# Tuning a nanobody against a DUF333 domain-containing protein

A leucine sat at the heart of the modelled binding site on the target, a DUF333 domain-containing protein. Set in a strand, it offered a nanobody (VHH) both a hydrophobic side chain to cover and a backbone open to hydrogen bonding.

Target sequence: MKKLIVPMLVIVAAATSAFSTNASAKRSSALVPGFIPHNAQGTDCELKNSCSNVNNGIVCRVGQVSTGAQLKIMNDNDECVLTGYKP

Starting nanobody: EVQLVESGGGLVQPGGSLTLSCAASGFTSSIDFMAWYRQAPGKKRELVAGITSDGSPSYMDSVKGRFTISRDNAKNSVYLQMNSLRAEDTAVYYCAAYQYAGGTNEKYWGQGTLVTVSS

Structure prediction before any mutation:
Amino acid sequence: MKKLIVPMLVIVAAATSAFSTNASAKRSSALVPGFIPHNAQGTDCELKNSCSNVNNGIVCRVGQVSTGAQLKIMNDNDECVLTGYKP
Amino acid sequence: EVQLVESGGGLVQPGGSLTLSCAASGFTSSIDFMAWYRQAPGKKRELVAGITSDGSPSYMDSVKGRFTISRDNAKNSVYLQMNSLRAEDTAVYYCAAYQYAGGTNEKYWGQGTLVTVSS
């Protein structure tokens, strides 16, 4: 019996897809998935929580506590290598 | 068979409230992360709120203070209390569930429930 498992619907952060007339426009924060990377290349990613894609001075962590593991967010190539921030 | 079923959508006036529910069935182990996404016509699907298995919630900025996500791990259910609704909250809302299986995030989607905020 094969389950209908579709592992490929990773939510792609759309922060880089806004190519229209954004001269000096402030970046809107977006809630994006946050991951623990299990390899240096960022190709083995374990989703743990949500993060913000805008630097607010506080990195995203599991549980959003100072002792939590740092979470990374996806780049345009679905590699969890970018710094995520507290949502 | 894994299945996510949303309910609670409908037509509501600005300033009104709705509670969305999502029941997950067919899972044989715990669900690591549950979330609500929404998609308005002609827009990209966006993550509205998420909640970890230990109950730690997160929200997009525009819904903070108005929406509350919660989950019942015994029922594999997630809820979204939506208060102070605005026209811009009009969208199809989707429940999502995530499980990590050694190298792969398995993501499951519901079929969606429509929320219309209109006077």
């Amino acid at each position: 019996m094969k389950k209908l498992i579709v592992p490929m619907l990773v939510i792609v952060a759309a922060a880089t897809s806004a190519f229209s007339t954004n001269a000096s426009a402030k970046r809107s924060s977006a809630l994006v998935p946050g991951f623990i990377p299990h390899n240096a290349q960022g190709t083995d990613c374990e989703l743990k929580n949500s993060c913000s894609n805008v630097n607010n001075g506080i990195v995203c962590r599991v549980g959003q506590v100072s002792t939590g593991a740092q979470l990374k967010i996806m780049n345009d190539n679905d590699e969890c290598v970018l710094t995520g921030y507290k949502p | 068979e894994v299945q996510l079923v949303e309910s609670g959508g409908g037509l509501v006036q600005p300033g009104g409230s709705l509670t969305l529910s999502c029941a997950a069935s067919g899972f044989t182990s715990s669900i690591d992360f549950m979330a609500w996404y929404r998609q308005a016509p002609g827009k990209k699907r966006e993550l509205v709120a998420g909640i970890t298995s230990d109950g730690s919630p997160s929200y997009m900025d525009s819904v903070k203070g108005r929406f509350t996500i919660s989950r019942d791990n015994a029922k594999n259910s997630v809820y979204l209390q939506m208060n102070s609704l605005r026209a811009e909250d009009t969208a199809v809302y989707y429940c999502a569930a995530y499980q990590y299986a050694g190298g792969t995030n398995e993501k499951y989607w519901g079929q969606g429930t429509l929320v219309t905020v209109s006077s």

All structures and outcomes here were computed by comparing predicted complexes, and none was measured. Residues are numbered sequentially along each chain, not by an antibody scheme.

That leucine, target Leu47, met Phe33 from the binder's CDR1 loop and Tyr98 and Asn105 from CDR3. CDR2 lay against target Asn49 and Ser50, while the framework covered target Leu31, Val32 and Pro33. Each mutant was made from, and compared with, the working design, meaning the best nanobody so far. All swaps refer to binder positions.

## F33Y/S56E/Y100W/N105L

Phe33 rested on target Leu47 and Asn49, and Ser56 grazed the latter. Tyr100 lay against target His38, Cys45 and Glu46 and hydrogen-bonded to Asp44, while Asn105 bonded to the backbone of target Cys45 and Leu47.

The mutant gave a large predicted loss and could not be placed reliably on the target. Leucine cannot make side-chain hydrogen bonds, which may have mattered, but any of the swaps could have been responsible.

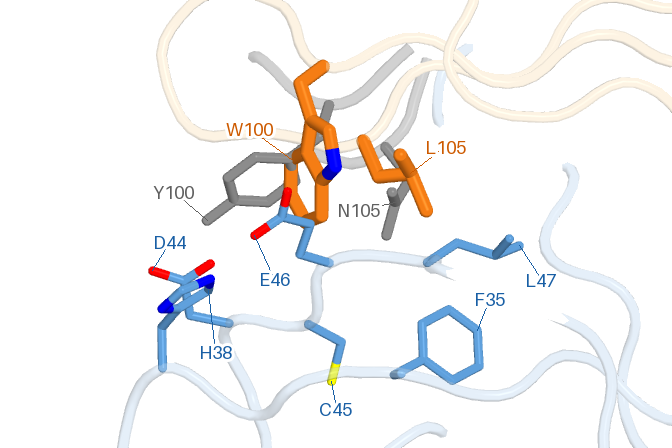
Y100W and N105L laid onto the earlier pose near target His38, Asp44 and Leu47, with old side chains gray, new ones orange and target residues blue. Only one of the repeated predictions is pictured each time, with dashes for its possible hydrogen bonds; the description keeps to bonds found in a majority of the models.

## K107I

Lys107, in CDR3, only brushed target Ile11. With isoleucine there, computed binding went down sharply, and no dependable binding mode emerged. A hydrophobic residue beside another might seem a natural match, and the faint original contact does not explain the loss.

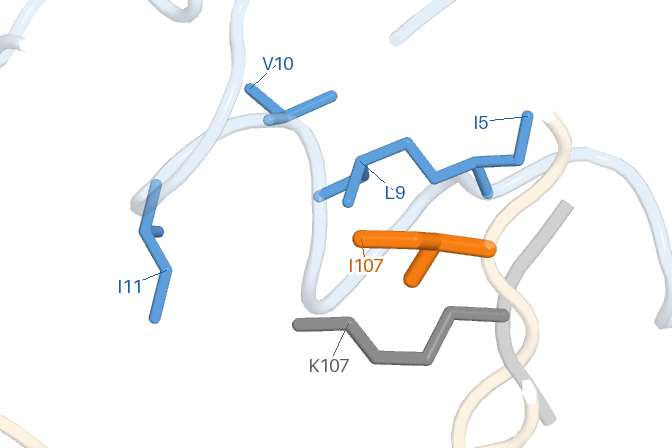
K107I with target Ile5, Leu9, Val10 and Ile11.

## Y98Q

The ring of Tyr98 leaned on target Leu47. Glutamine was expected to reduce affinity greatly, and the complex became uncertain. A flexible polar side chain probably could not replace the broad face that an aromatic ring presents to leucine.

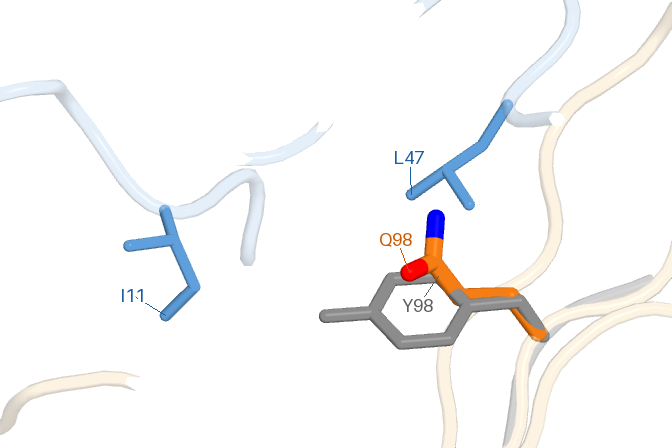
Y98Q laid onto the earlier pose, with target Ile11 and Leu47.

## F33Y/S58K/Y100P/E106D

Phe33 touched target Leu47 and Asn49, and Tyr100 covered the patch around target Cys45. Ser58 in CDR2 hydrogen-bonded to target Ser50 and met Pro87, whereas Glu106 in CDR3 had no lasting partner.

A large predicted loss followed, with no trustworthy pose. Proline removes the aromatic ring and constrains the backbone, making Y100P a plausible but unproven cause.

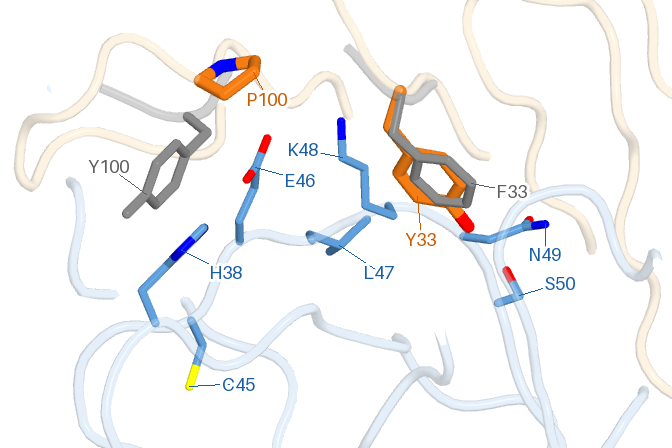
F33Y and Y100P laid onto the earlier pose, near target His38, Cys45, Leu47 and Asn49.

## S56H/S58V/Y98W/K107M

Ser56 and Lys107 made glancing contact with target Asn49 and Ile11, respectively. Ser58 engaged target Ser50 and Pro87, and Tyr98 lay on target Leu47.

Computed binding fell steeply, leaving no clear arrangement to inspect. Valine lacks serine's hydroxyl and tryptophan may have crowded the target leucine, but this mutant could not separate the effects.

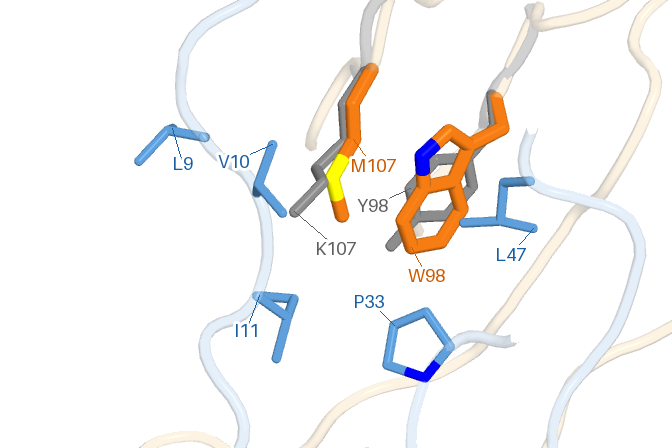
K107M and Y98W laid onto the earlier pose, near target Ile11, Pro33 and Leu47.

## N105R

Asn105 hydrogen-bonded to the backbone of target Cys45 and Leu47. Arginine brought a large predicted loss, and the nanobody had no convincing placement. Although arginine also donates hydrogen bonds, its length and charge probably suited this spot less than a compact, neutral amide.

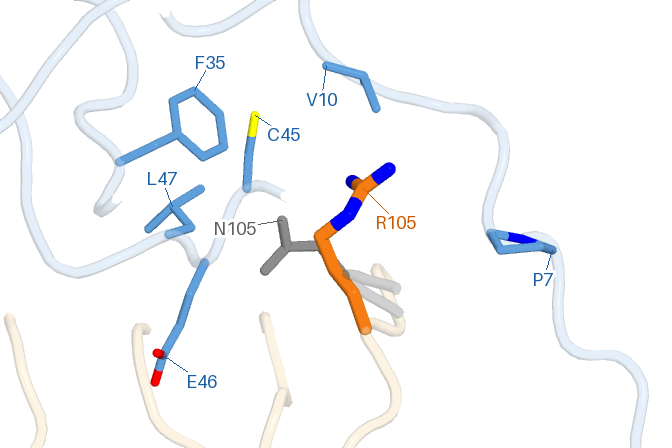
N105R laid onto the earlier pose, near target Phe35, Cys45, Glu46 and Leu47.

## K107F

This swap put an aromatic ring where Lys107 skimmed target Ile11. It was expected to reduce affinity severely, and the binding geometry was left unresolved. A flat hydrophobic side chain thus fared like a branched one, hinting that shape was not the main issue.

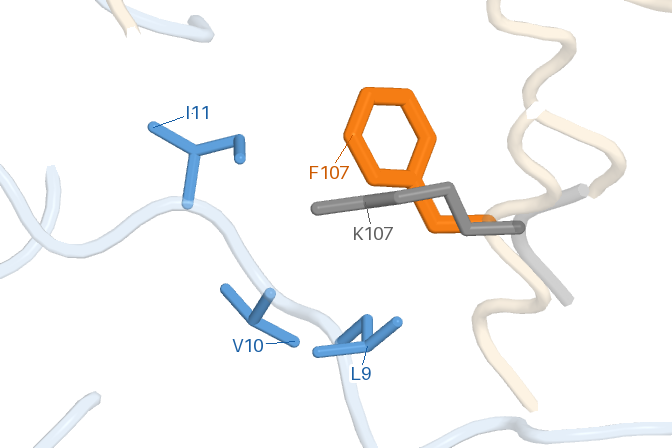
K107F laid onto the earlier pose, with target Leu9, Val10 and Ile11.

## G103R

Gly103, in CDR3, lay just within reach of target Asp44. Computed binding stayed about level, so the swap was not kept. The arginine settled against that aspartate and the pose shifted. Pairing opposite charges may have gained little because both must give up favorable contacts with water.

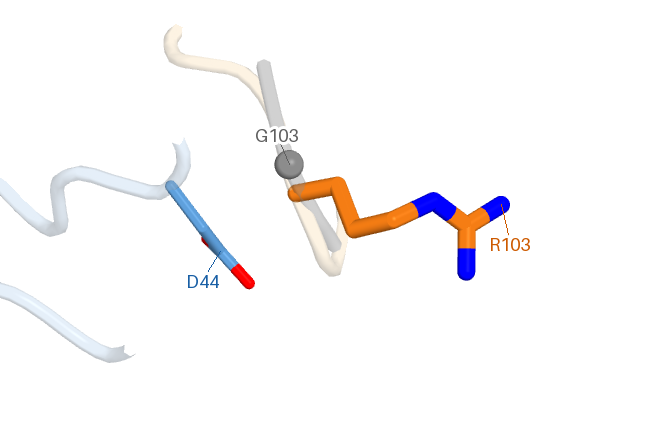
G103R beside target Asp44, with the old binder laid onto the new pose.

## K107M

Methionine is long and unbranched like Lys107, which lightly touched target Ile11, but carries no charge. The result was a large predicted loss without a reliable pose. Taken with isoleucine and phenylalanine, this suggested that lysine's charged tip mattered, though no contact showed why.

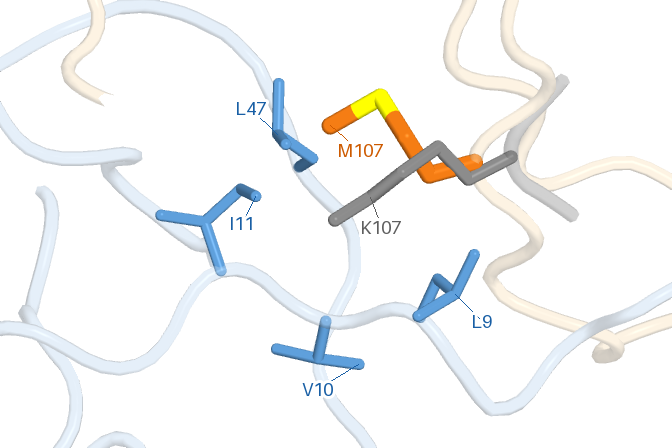
K107M laid onto the earlier pose, with target Leu9, Val10, Ile11 and Leu47.

## F33W

Phe33 sat against target Leu47 and Asn49. With tryptophan, computed binding went up, and this mutant became the working design. The pose shifted, and Trp33 kept the contact with target Leu47 but not with Asn49. The larger ring may have covered the leucine better, or the benefit may have come from the repositioning.

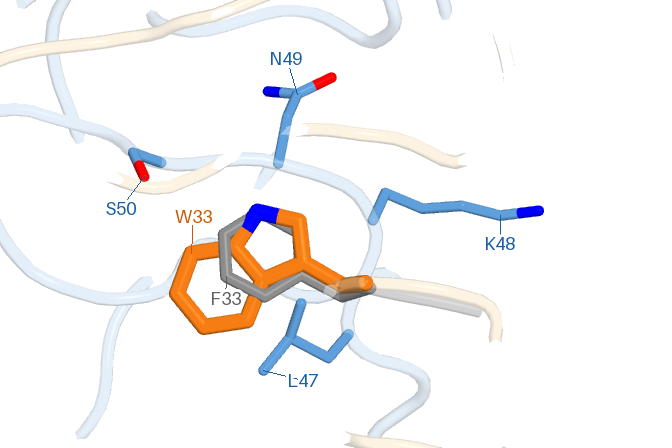
F33W with target Leu47, Lys48, Asn49 and Ser50.

## G50S

Gly50, in the binder's CDR2, had no consistent contact with the target. Serine produced a predicted gain and was carried forward alongside F33W. The new binder Ser50 hydrogen-bonded to target Ser50, which happens to share its number. A small hydroxyl group probably reached this polar partner without crowding its neighbors.

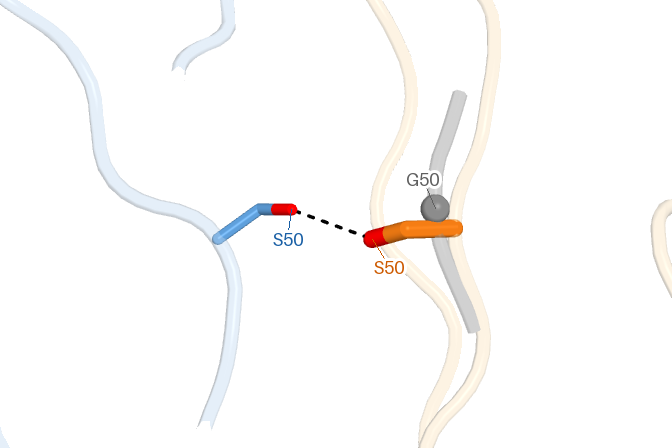
G50S with target Ser50.

## S29G

The binder's Ser29, in CDR1, had no regular partner on the target. Glycine left predicted affinity essentially unchanged and was not adopted. The pose moved, but the position remained out of steady contact, so its side chain probably contributed little.

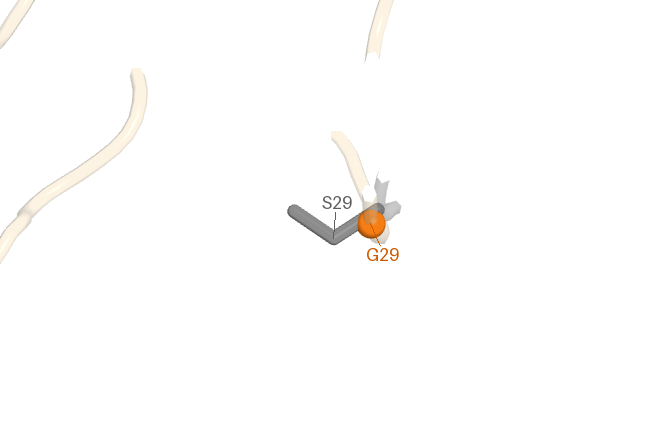
S29G with the old binder laid onto the new pose and no target residue close enough to draw.

## G103Y

Gly103 still only grazed target Asp44. Tyrosine sent computed binding far down, and no credible complex was found. Size alone seems an incomplete explanation, since arginine had been tolerated in the starting design. A rigid, uncharged ring may have been harder to fit beside the aspartate.

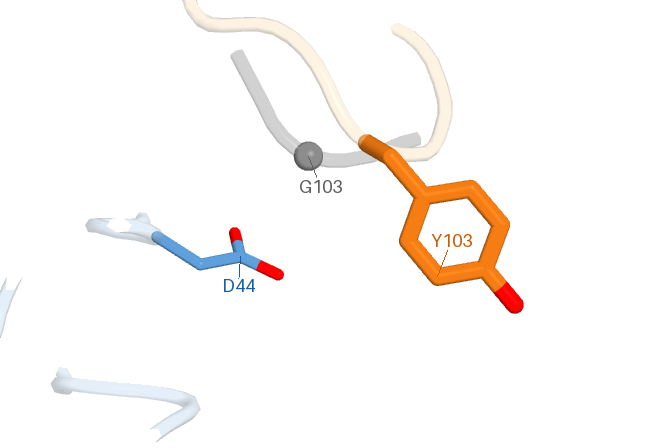
G103Y laid onto the earlier pose, with target Asp44.

## W33F/S58D/A101L/N105Q

In the working design, Trp33 covered target Leu47, and Ser58 now rested on target Leu31. Ala101 in CDR3 had no stable contact, and Asn105 bonded to the backbone of target Cys45 and Leu47.

Together the swaps were expected to enhance affinity, and all entered the working design. The restored Phe33 touched target Leu47 and Asn49, Asp58 met target Leu31, Ser50 and Pro87, and Leu101 found no steady partner. Gln105 lost the bond to target Cys45 but kept the one to the Leu47 backbone and also packed against that residue. The longer amide and the wider contacts at position 58 may both have helped, but no single swap can take the credit.

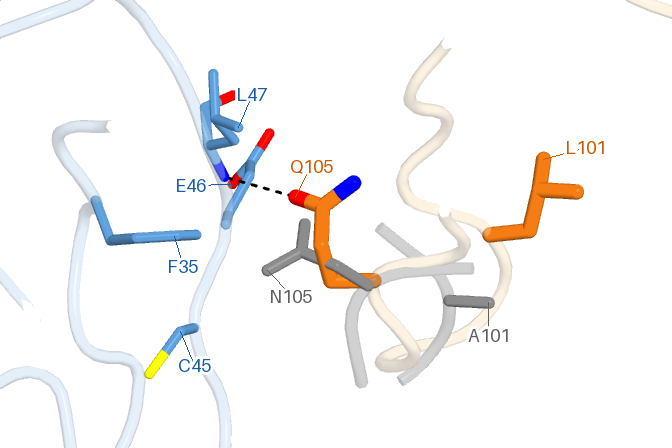
N105Q and A101L with target Phe35, Cys45, Glu46 and Leu47.

## F33Y/D58I/Y59G/Y100F

Phe33 contacted target Leu47 and Asn49, Asp58 lay on target Leu31, Ser50 and Pro87, and Tyr59 brushed target Leu31. Tyr100 packed around target Cys45 and hydrogen-bonded to Asp44.

The predicted loss was large, and the pose became too uncertain to read. Removing the Tyr100 hydroxyl or loosening CDR2 with glycine could have contributed. So could F33Y, which appeared only in heavily losing combinations and was never tried alone.

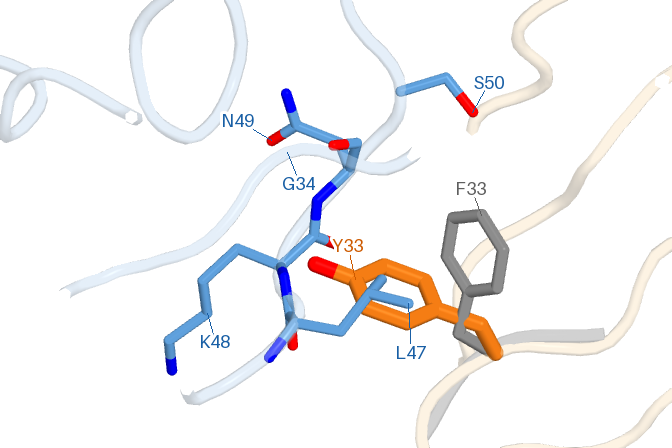
F33Y laid onto the earlier pose, near target Gly34, Leu47, Asn49 and Ser50.

## Q105D

Gln105 lay against target Leu47 and hydrogen-bonded to its backbone. Aspartate was expected to reduce affinity sharply and yielded no dependable structure of the complex. It is shorter, negatively charged and normally unable to donate a side-chain hydrogen bond, so it was probably a poor partner for backbone carbonyls.

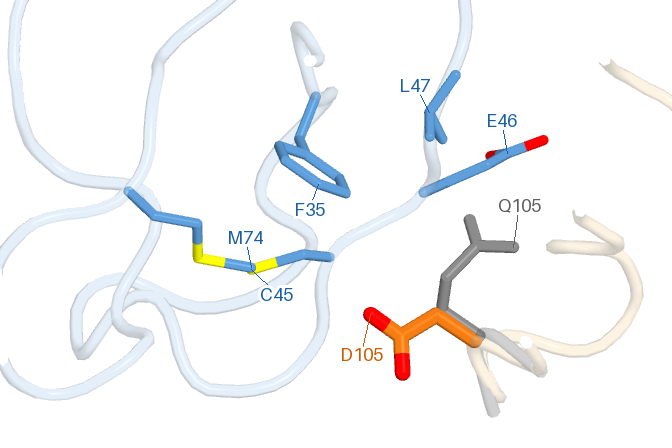
Q105D laid onto the earlier pose, with target Phe35, Cys45, Glu46, Leu47 and Met74.

## E106L

Glu106 made no persistent contact with the target. Neither a predicted gain nor a loss came of leucine, and the working design stayed as it was. Leu106 also lacked a partner, suggesting that this position was tolerant despite its sensitive neighbors.

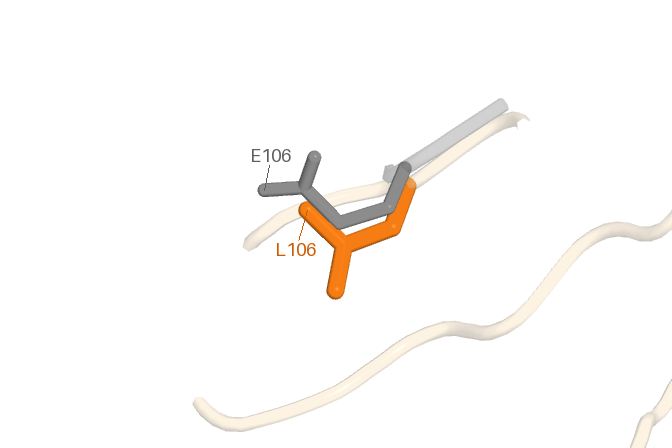
E106L, with no target residue near enough to draw.

## P57A

Pro57, in CDR2, had no steady hold on the target. Computed binding hardly moved with alanine, so proline was retained. The pose shifted without giving Ala57 a lasting contact, and the rigidity of proline appeared dispensable here.

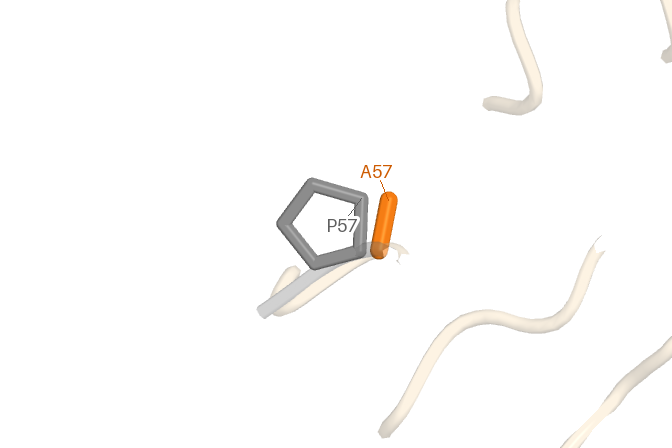
P57A, with no target residue within drawing range.

## Q105R

Gln105 engaged target Leu47 through both packing and a backbone hydrogen bond. Computed binding went down with arginine, and the swap was set aside. In a shifted pose, Arg105 merely skimmed target Phe35, Cys45, Met74 and Asp78, while binder Asp58 lost its contact with target Leu31. The long, charged side chain probably could not sit where the amide had, disturbing the interface farther away as well.

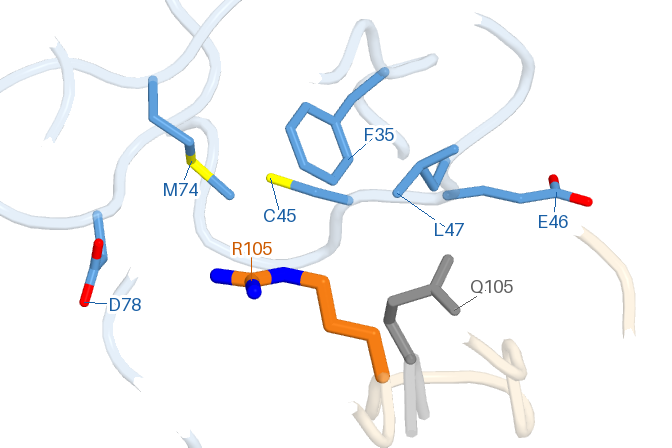
Q105R near target Phe35, Cys45, Leu47, Met74 and Asp78.

## The design carrying G50S/S58D/A101L/N105Q

Best design overall: EVQLVESGGGLVQPGGSLTLSCAASGFTSSIDFMAWYRQAPGKKRELVASITSDGSPDYMDSVKGRFTISRDNAKNSVYLQMNSLRAEDTAVYYCAAYQYLGGTQEKYWGQGTLVTVSS

This nanobody showed a large predicted gain over the start, although its modelled interface was only moderately confident. It arose through F33W, then G50S, then W33F/S58D/A101L/N105Q, which returned position 33 to phenylalanine.

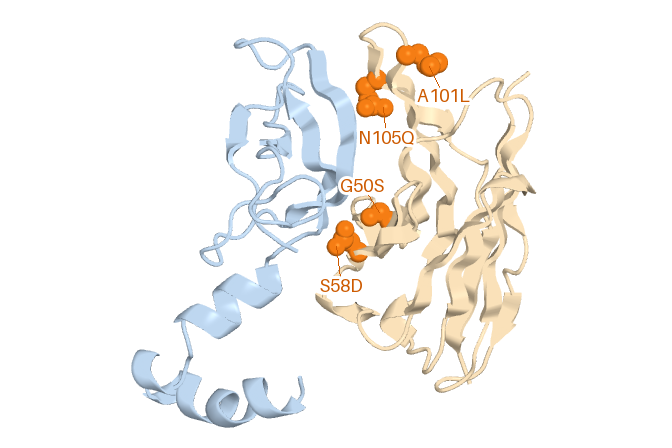
The whole final complex, with the target pale blue, the binder pale orange and side chains that differ from the start shown as orange spheres.

## What this target wants from a binder

The predictions favored aromatic cover for target Leu47, with phenylalanine or tryptophan at binder position 33 and tyrosine at 98. They also favored a neutral amide at 105, asparagine or glutamine, to bond to that strand's backbone, and serine at 50 to reach target Ser50.

Tyr100 held the patch around target Asp44 and Cys45, and Asp58 spanned target Leu31, Ser50 and Pro87, though neither binder position was changed alone. The remaining contacts went untested: binder Leu47 on target Leu31 to Pro33, binder Thr52 on target Asn49, and binder Asp61 bonded to target Ser29.

The predictions disfavored a charge of either sign at binder position 105, glutamine at 98, tyrosine at 103 and hydrophobic replacements for Lys107. The single swaps at 29, 57 and 106, which had no steady target contact before or after, made little computed difference.